User: The target is 3-dehydroquinate dehydratase from Rhodanobacteraceae: MSIVIIQGPHAQQPHAASLAGGELHPNLQQLAAAAGRTLELFRCNGLCDFVACVRSMKRRSSEFMLLDPGELGPEATAHPEAGLSDALDDIATPYVEVHEDASTELGVPPGQHHAPVATVIINGDLGSSYRIGLGIALRRLRDDDLASRAA

The starting minibinder is: GIEFRKISDDVYEAIDEYGNIWLLYSNGSLKILFYSPLRPDDPNMYAIITLNYPLSDEELEHIKEGYKLEVDEDGDIYVYLFDDPKIQIAKR

The predicted pose of the binder on its target:
Amino acid sequence: MSIVIIQGPHAQQPHAASLAGGELHPNLQQLAAAAGRTLELFRCNGLCDFVACVRSMKRRSSEFMLLDPGELGPEATAHPEAGLSDALDDIATPYVEVHEDASTELGVPPGQHHAPVATVIINGDLGSSYRIGLGIALRRLRDDDLASRAA
Amino acid sequence: GIEFRKISDDVYEAIDEYGNIWLLYSNGSLKILFYSPLRPDDPNMYAIITLNYPLSDEELEHIKEGYKLEVDEDGDIYVYLFDDPKIQIAKR
Repeated sequence: MSIVIIQGPHAQQPHAASLAGGELHPNLQQLAAAAGRTLELFRCNGLCDFVACVRSMKRRSSEFMLLDPGELGPEATAHPEAGLSDALDDIATPYVEVHEDASTELGVPPGQHHAPVATVIINGDLGSSYRIGLGIALRRLRDDDLASRAA
Repeated sequence: GIEFRKISDDVYEAIDEYGNIWLLYSNGSLKILFYSPLRPDDPNMYAIITLNYPLSDEELEHIKEGYKLEVDEDGDIYVYLFDDPKIQIAKR
């Protein structure tokens, strides 16, 4: 029972590592553990690496994904040939986007079949974006569990 | 309160007492634009939360009733949403 975090690079972010695997990670793990889930973190340094990580979700049994594209957001928009939109359309795993500001938001091109469950932008506070995004994911998983029991 | 008005065929809008904009779409999805005039001298005073799944009427009412906006002594803005702990949406 796992949730995957896929993290791109963050320029001018002296504590980006603390969000991904440092001091903030234990707090996020505690939130997920309360719902019976674990967090797996994948750090990507480039757009091709990020796309490959998204495609790898086809081979995993992860229930949910948090996408933190960082600097790769604008790069993905400028380079559609890298295939991020296709990769996201090909996976069945639901996902939430988390952002430090609106400039990194992934565009939804016309014709995309699969949109994020939610997009969270708490300007200047990536940690809160993660916490809210994880909370949305966990609430969706809880609601799915409840619906399954009622059926 | 948060009262929605139809602004187009598929979109309803509410504007809360702080100027934050709530967009409710005919498919049940919700977008909240936190743009507070309480701190007009801070250009980083914003947050955007978009839910792209169909909310039931009961979920929407729960979100509206649990929604609180708080400004502390330092001018930092916090929101309570979805029964989550206090969420800072802007810093001084």

Where do they meet?

Model: The binder's Y46, I48, T50 and N52 pair backbone to backbone with target V117 through N123. Alongside lies a target helix bearing I132, R139 and R140. All structures and binding effects here are computed, not measured.

User: Round 1 is I48V+F82L+I87V, at residues touching target I121, R139 and I132, respectively. Will the target be bound less tightly?

Model: Yes, less tightly, by prediction, so the start remains the running best. No reliable pose emerges. Smaller side chains may fill the interface less well, but no single mutation can be blamed.

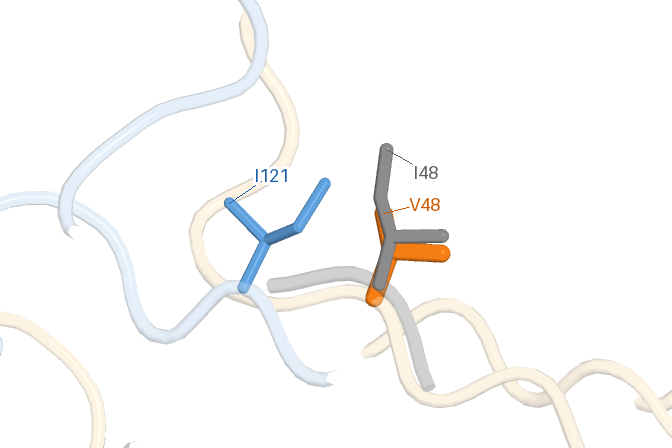
I48V beside target I121, with the old side chain gray, the new one orange and the target blue. The close-ups each come from a single predicted structure, whose polar contacts are dashed; some don't hold up in repeat predictions, and the text doesn't count them.

User: Round 2 is P85I, where the proline has no steady target contact. Which way does binding move?

Model: Sharply upward in the prediction, making this the running best. I85 rests against target I132, G135 and I136. Binder E59 and D83 gain salt bridges to target R139, and D84 to R142. Isoleucine probably covers a hydrophobic patch while suiting the strand better than proline.

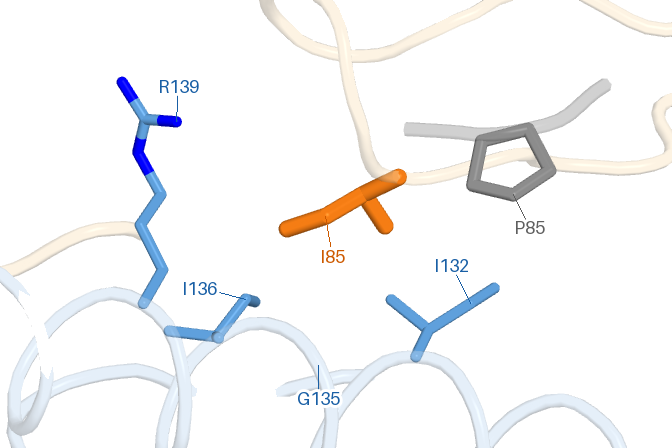
P85I with target I132, G135, I136 and R139, the old binder overlaid on the new pose.

User: Round 3 is A47M+Y53L. A47 touches target I122, and Y53 touches target V117 and R140. Does this hurt or help?

Model: It hurts predicted binding badly and is dropped. M47 keeps I122, but L53 retains only V117, and binder D83 loses its salt bridge. Losing the ring against arginine may matter, though the mutations are not separated.

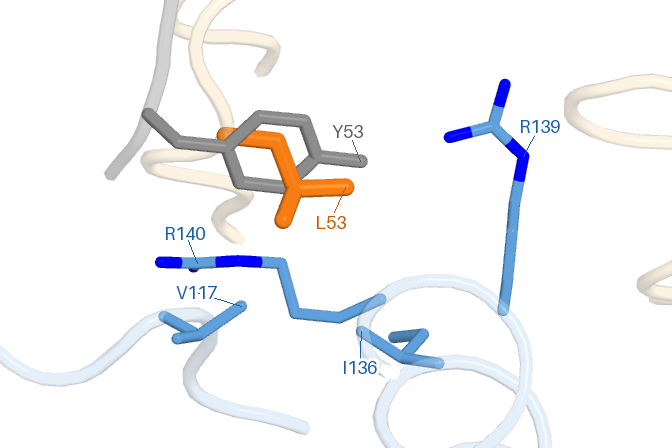
Y53L with target V117, I136, R139 and R140.

User: Round 4 is A47L alone, beside target I122. What would you anticipate?

Model: Essentially no predicted change, so alanine stays. Leucine also touches I122, and its extra bulk apparently adds little. Binder D83 again loses its bridge, suggesting that this loss alone is tolerable.

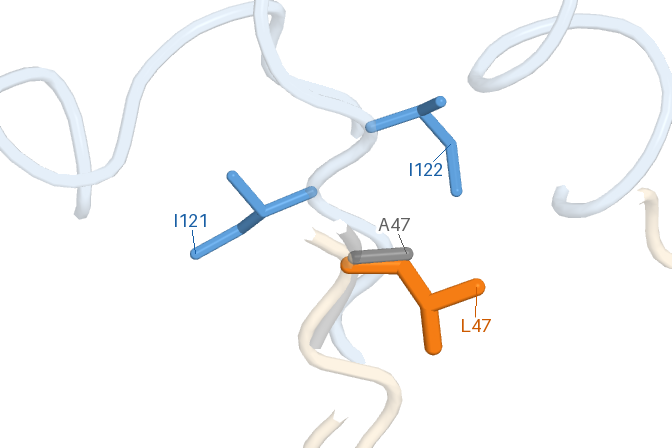
A47L with target I121 and I122.

User: Round 5 is E59Q+I85Y. E59 pairs with target R139 near D143, and I85 covers the hydrophobic patch. What is the impact?

Model: Computed binding strength decreases greatly, and neither mutation is kept. Q59 loses steady contact, Y85 only grazes target I136 and R139, and binder K86 loses its backbone hydrogen bond to target R131. Both the missing charge and an oversized ring could contribute.

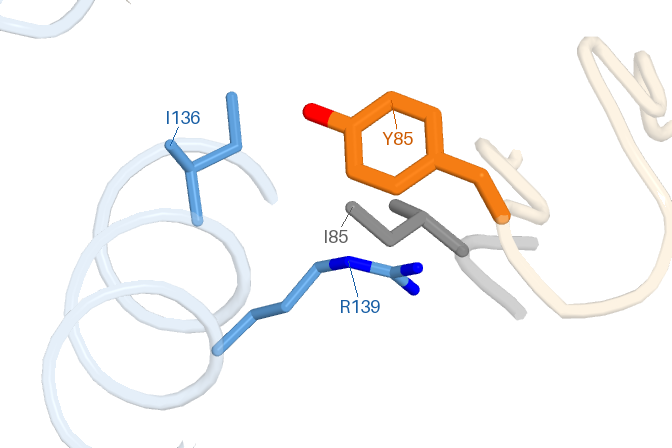
I85Y with target I136 and R139, the old binder overlaid on the new pose.

User: Round 6 is L51W, where leucine brushes target V117, A118 and I136. Will binding be looser?

Model: Yes, much looser in the model, so leucine stays. Tryptophan makes the same faint contacts. Binder N27 reaches target P110 and G111, but I85 loses I136, and the D83 and K86 bonds disappear. The large ring may unsettle its neighbors.

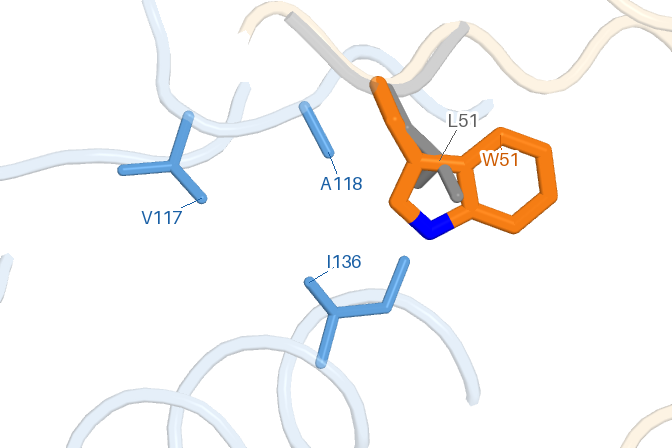
L51W with target V117, A118 and I136.

User: Round 7 is A47N, again at the contact with target I122. In which direction does binding change?

Model: Neither way appreciably, as modelled, and the running best stands. N47 keeps I122 and hydrogen bonds to target N123, while binder Y46 loses its backbone pairing there. The rearranged bonds may simply offset each other.

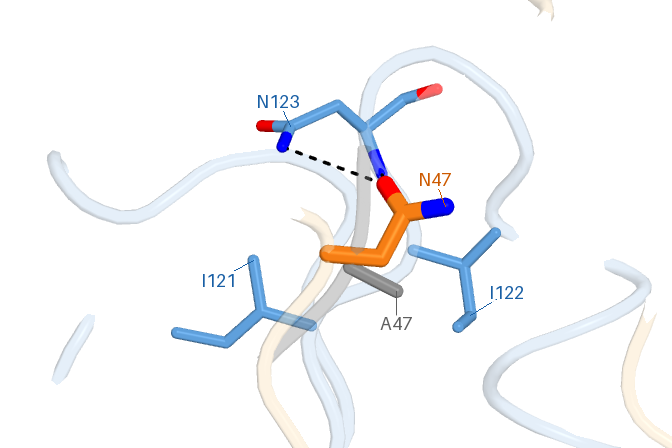
A47N with target I121, I122 and N123.

User: Round 8 is L51I+Y53Q+E59Q, changing the lightly touching leucine, the ring against target V117 and R140, and an acid paired with R139. Help or harm?

Model: Severe predicted harm, so all are discarded. I51 remains marginal, Q53 hydrogen bonds to R140 but leaves V117, and positions 59 and 83 lose their salt bridges. Lost aromatic packing and charge pairing are plausible causes.

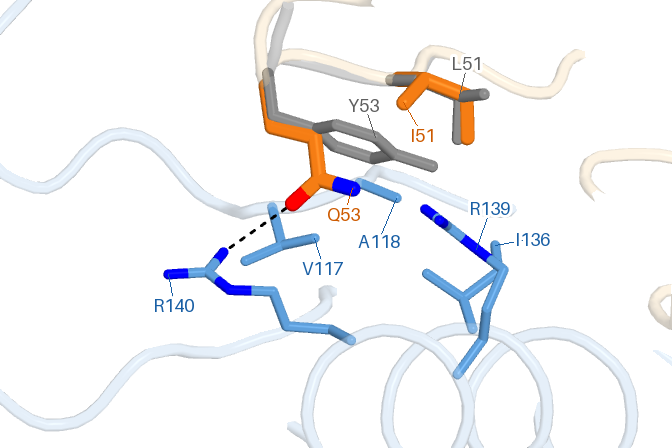
Y53Q and L51I with target V117, A118, I136, R139 and R140.

User: Round 9 is I87L, where isoleucine lies against target I132. What do you expect?

Model: A decline in predicted binding, so isoleucine stays. Leucine touches both I132 and I122 on the target, so the contacts do not explain it. Isoleucine's branching may suit this strand better.

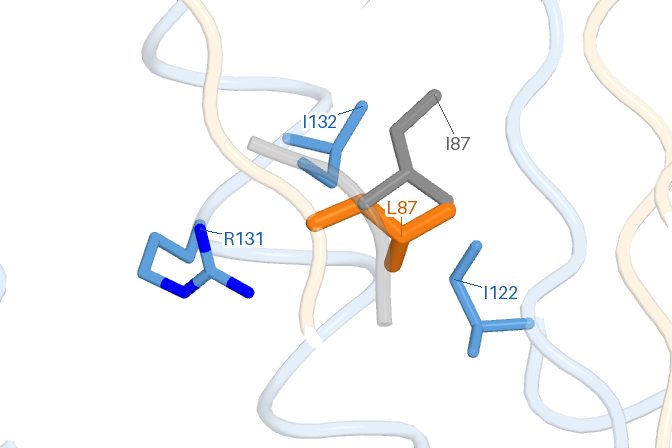
I87L with target I122, R131 and I132.

User: Round 10 is Y46R+Q88P. Y46 pairs with the backbone of target N123, while Q88 has no lasting contact. How is binding strength affected?

Model: It is predicted to increase, and both mutations join the running best. R46 preserves the pairing, and P88 settles against target S128. That contact may help, but neither mutation is tested alone.

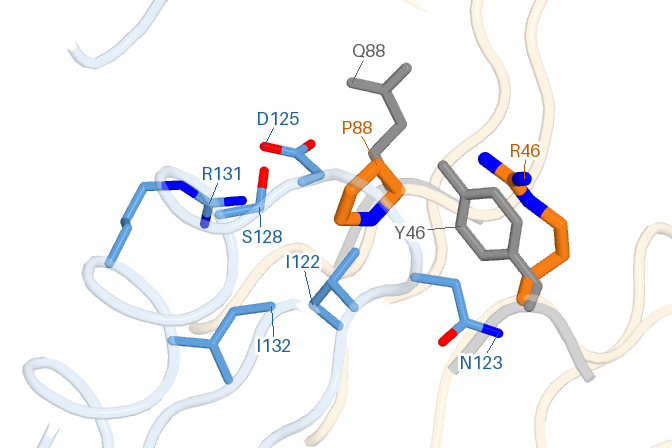
Y46R+Q88P with target I122, N123, D125, S128, R131 and I132.

User: Round 11 is M45P. The methionine's backbone hydrogen bonds to target N123. Will the target be held less tightly?

Model: No, more tightly, according to the prediction, and P45 carries forward. It only skims N123, so contacts do not explain the gain. Proline may stiffen the loop leading into the pairing strand.

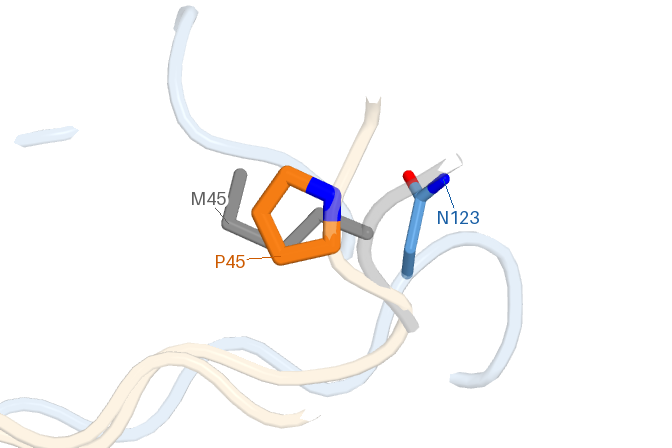
M45P with target N123.

User: Round 12 is I2L+E65N+Y67L, all at positions without steady target contact. Which way does binding go?

Model: Upward in the model, giving a new running best. The new residues also lack steady contact. Binder E58 replaces D84 as the partner of target R142, and D84 and I85 now lean on R139. The effect is presumably indirect, and its source is unclear.

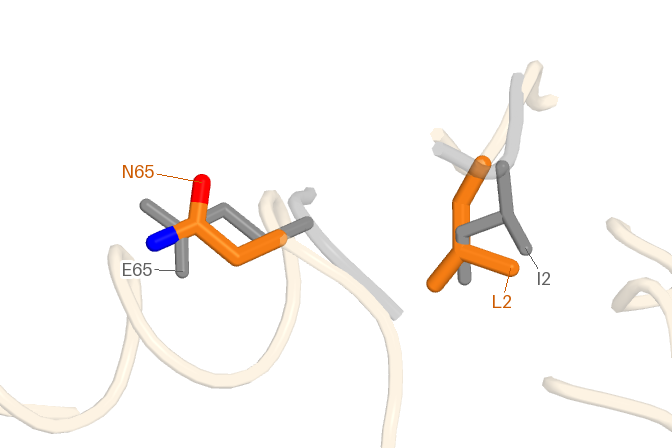
I2L and E65N, with no target residue near enough to draw.

User: Round 13 is R46M+T50I, at residues whose backbones pair with target N123 and T119. Does it hurt or help?

Model: Neither, by prediction, so it is not kept. Both pairings persist, and I50 adds side-chain contact with T119. These positions seem to work mainly through their backbones.

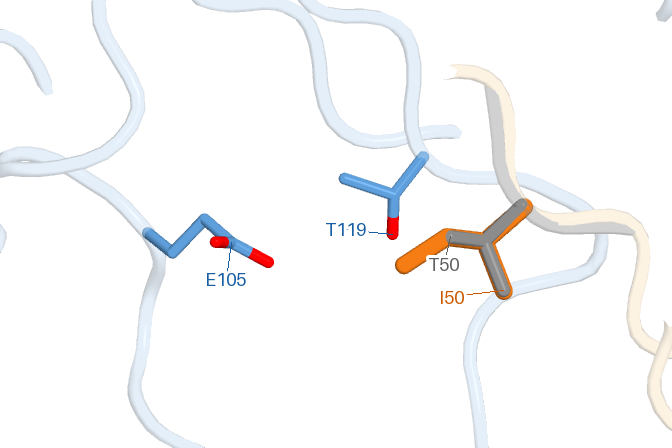
T50I with target E105 and T119.

User: Round 14 repeats L51W on the current running best, where leucine still brushes target V117, A118 and I136. What would you anticipate?

Model: A predicted decline, and leucine stays again. Tryptophan now sits against I136, but binder E58 loses its bridges to target R139 and R142, although D84 regains R142. In both backgrounds, bulk here appears to disturb other contacts.

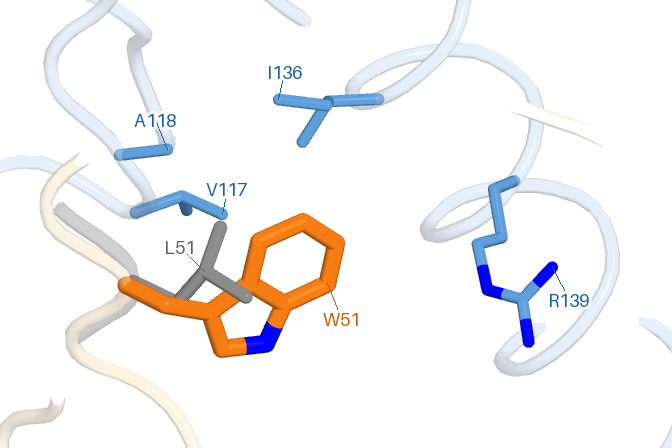
L51W with target V117, A118, I136 and R139.

User: Round 15 is I85Q. The isoleucine now touches target I132, G135 and R139. What happens to binding strength?

Model: Modelled strength decreases, so I85 remains. Glutamine touches G135 and hydrogen bonds to its backbone, but gives up I132 and R139. A polar bond seems a poor substitute for that packing.

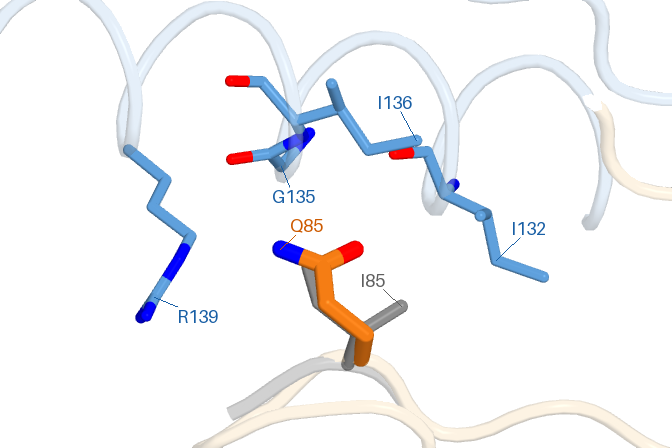
I85Q with target I132, G135, I136 and R139.

User: Round 16 is A47D+D84V+I85M. A47 touches target I122, D84 bridges to R139, and I85 covers the helix. Will binding be less tight?

Model: Yes, less tight as computed, and the running best stands. D47 bonds to target N123 while binder R46 loses its pairing there. V84 loses contact, binder E58 loses its bridges, and M85 touches target G135 and I136 but not I132. Any of these losses could contribute.

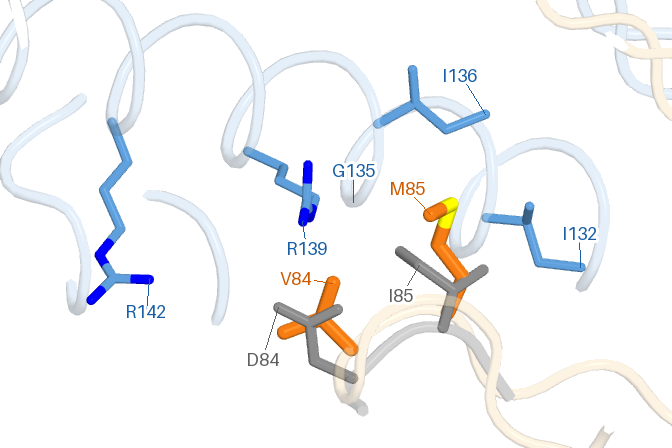
I85M and D84V with target I132, G135, I136, R139 and R142.

User: Which design is best overall?

Model: The round 12 design, carrying I2L+M45P+Y46R+E65N+Y67L+P85I+Q88P, is predicted to bind far better than the start: GLEFRKISDDVYEAIDEYGNIWLLYSNGSLKILFYSPLRPDDPNPRAIITLNYPLSDEELEHIKNGLKLEVDEDGDIYVYLFDDIKIPIAKR

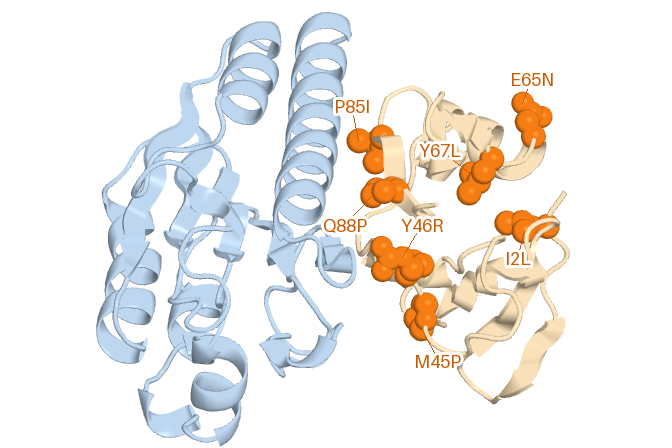
The final complex, with the target pale blue, the binder pale orange and side chains differing from the start as orange spheres.

User: What does this target want from a binder?

Model: The predictions favor backbone pairing through binder positions 46, 48, 50 and 52, combined with hydrophobic cover for the target helix around I132. The clearest side-chain preferences are isoleucine at 85 and 87. Proline at 45 helps, as does R46 together with P88.

They also appear to favor an aromatic ring at 53 against target V117 and R140, and acids at 58, 59 and 84 facing target R139 and R142, though that evidence comes from combined mutations and shifting contacts.

They disfavor tryptophan at 51, proline or glutamine at 85 (possibly tyrosine too), leucine at 87, and shrinking 48, 82 and 87 together. Extra contacts at 47 or 50 bring no evident predicted gain.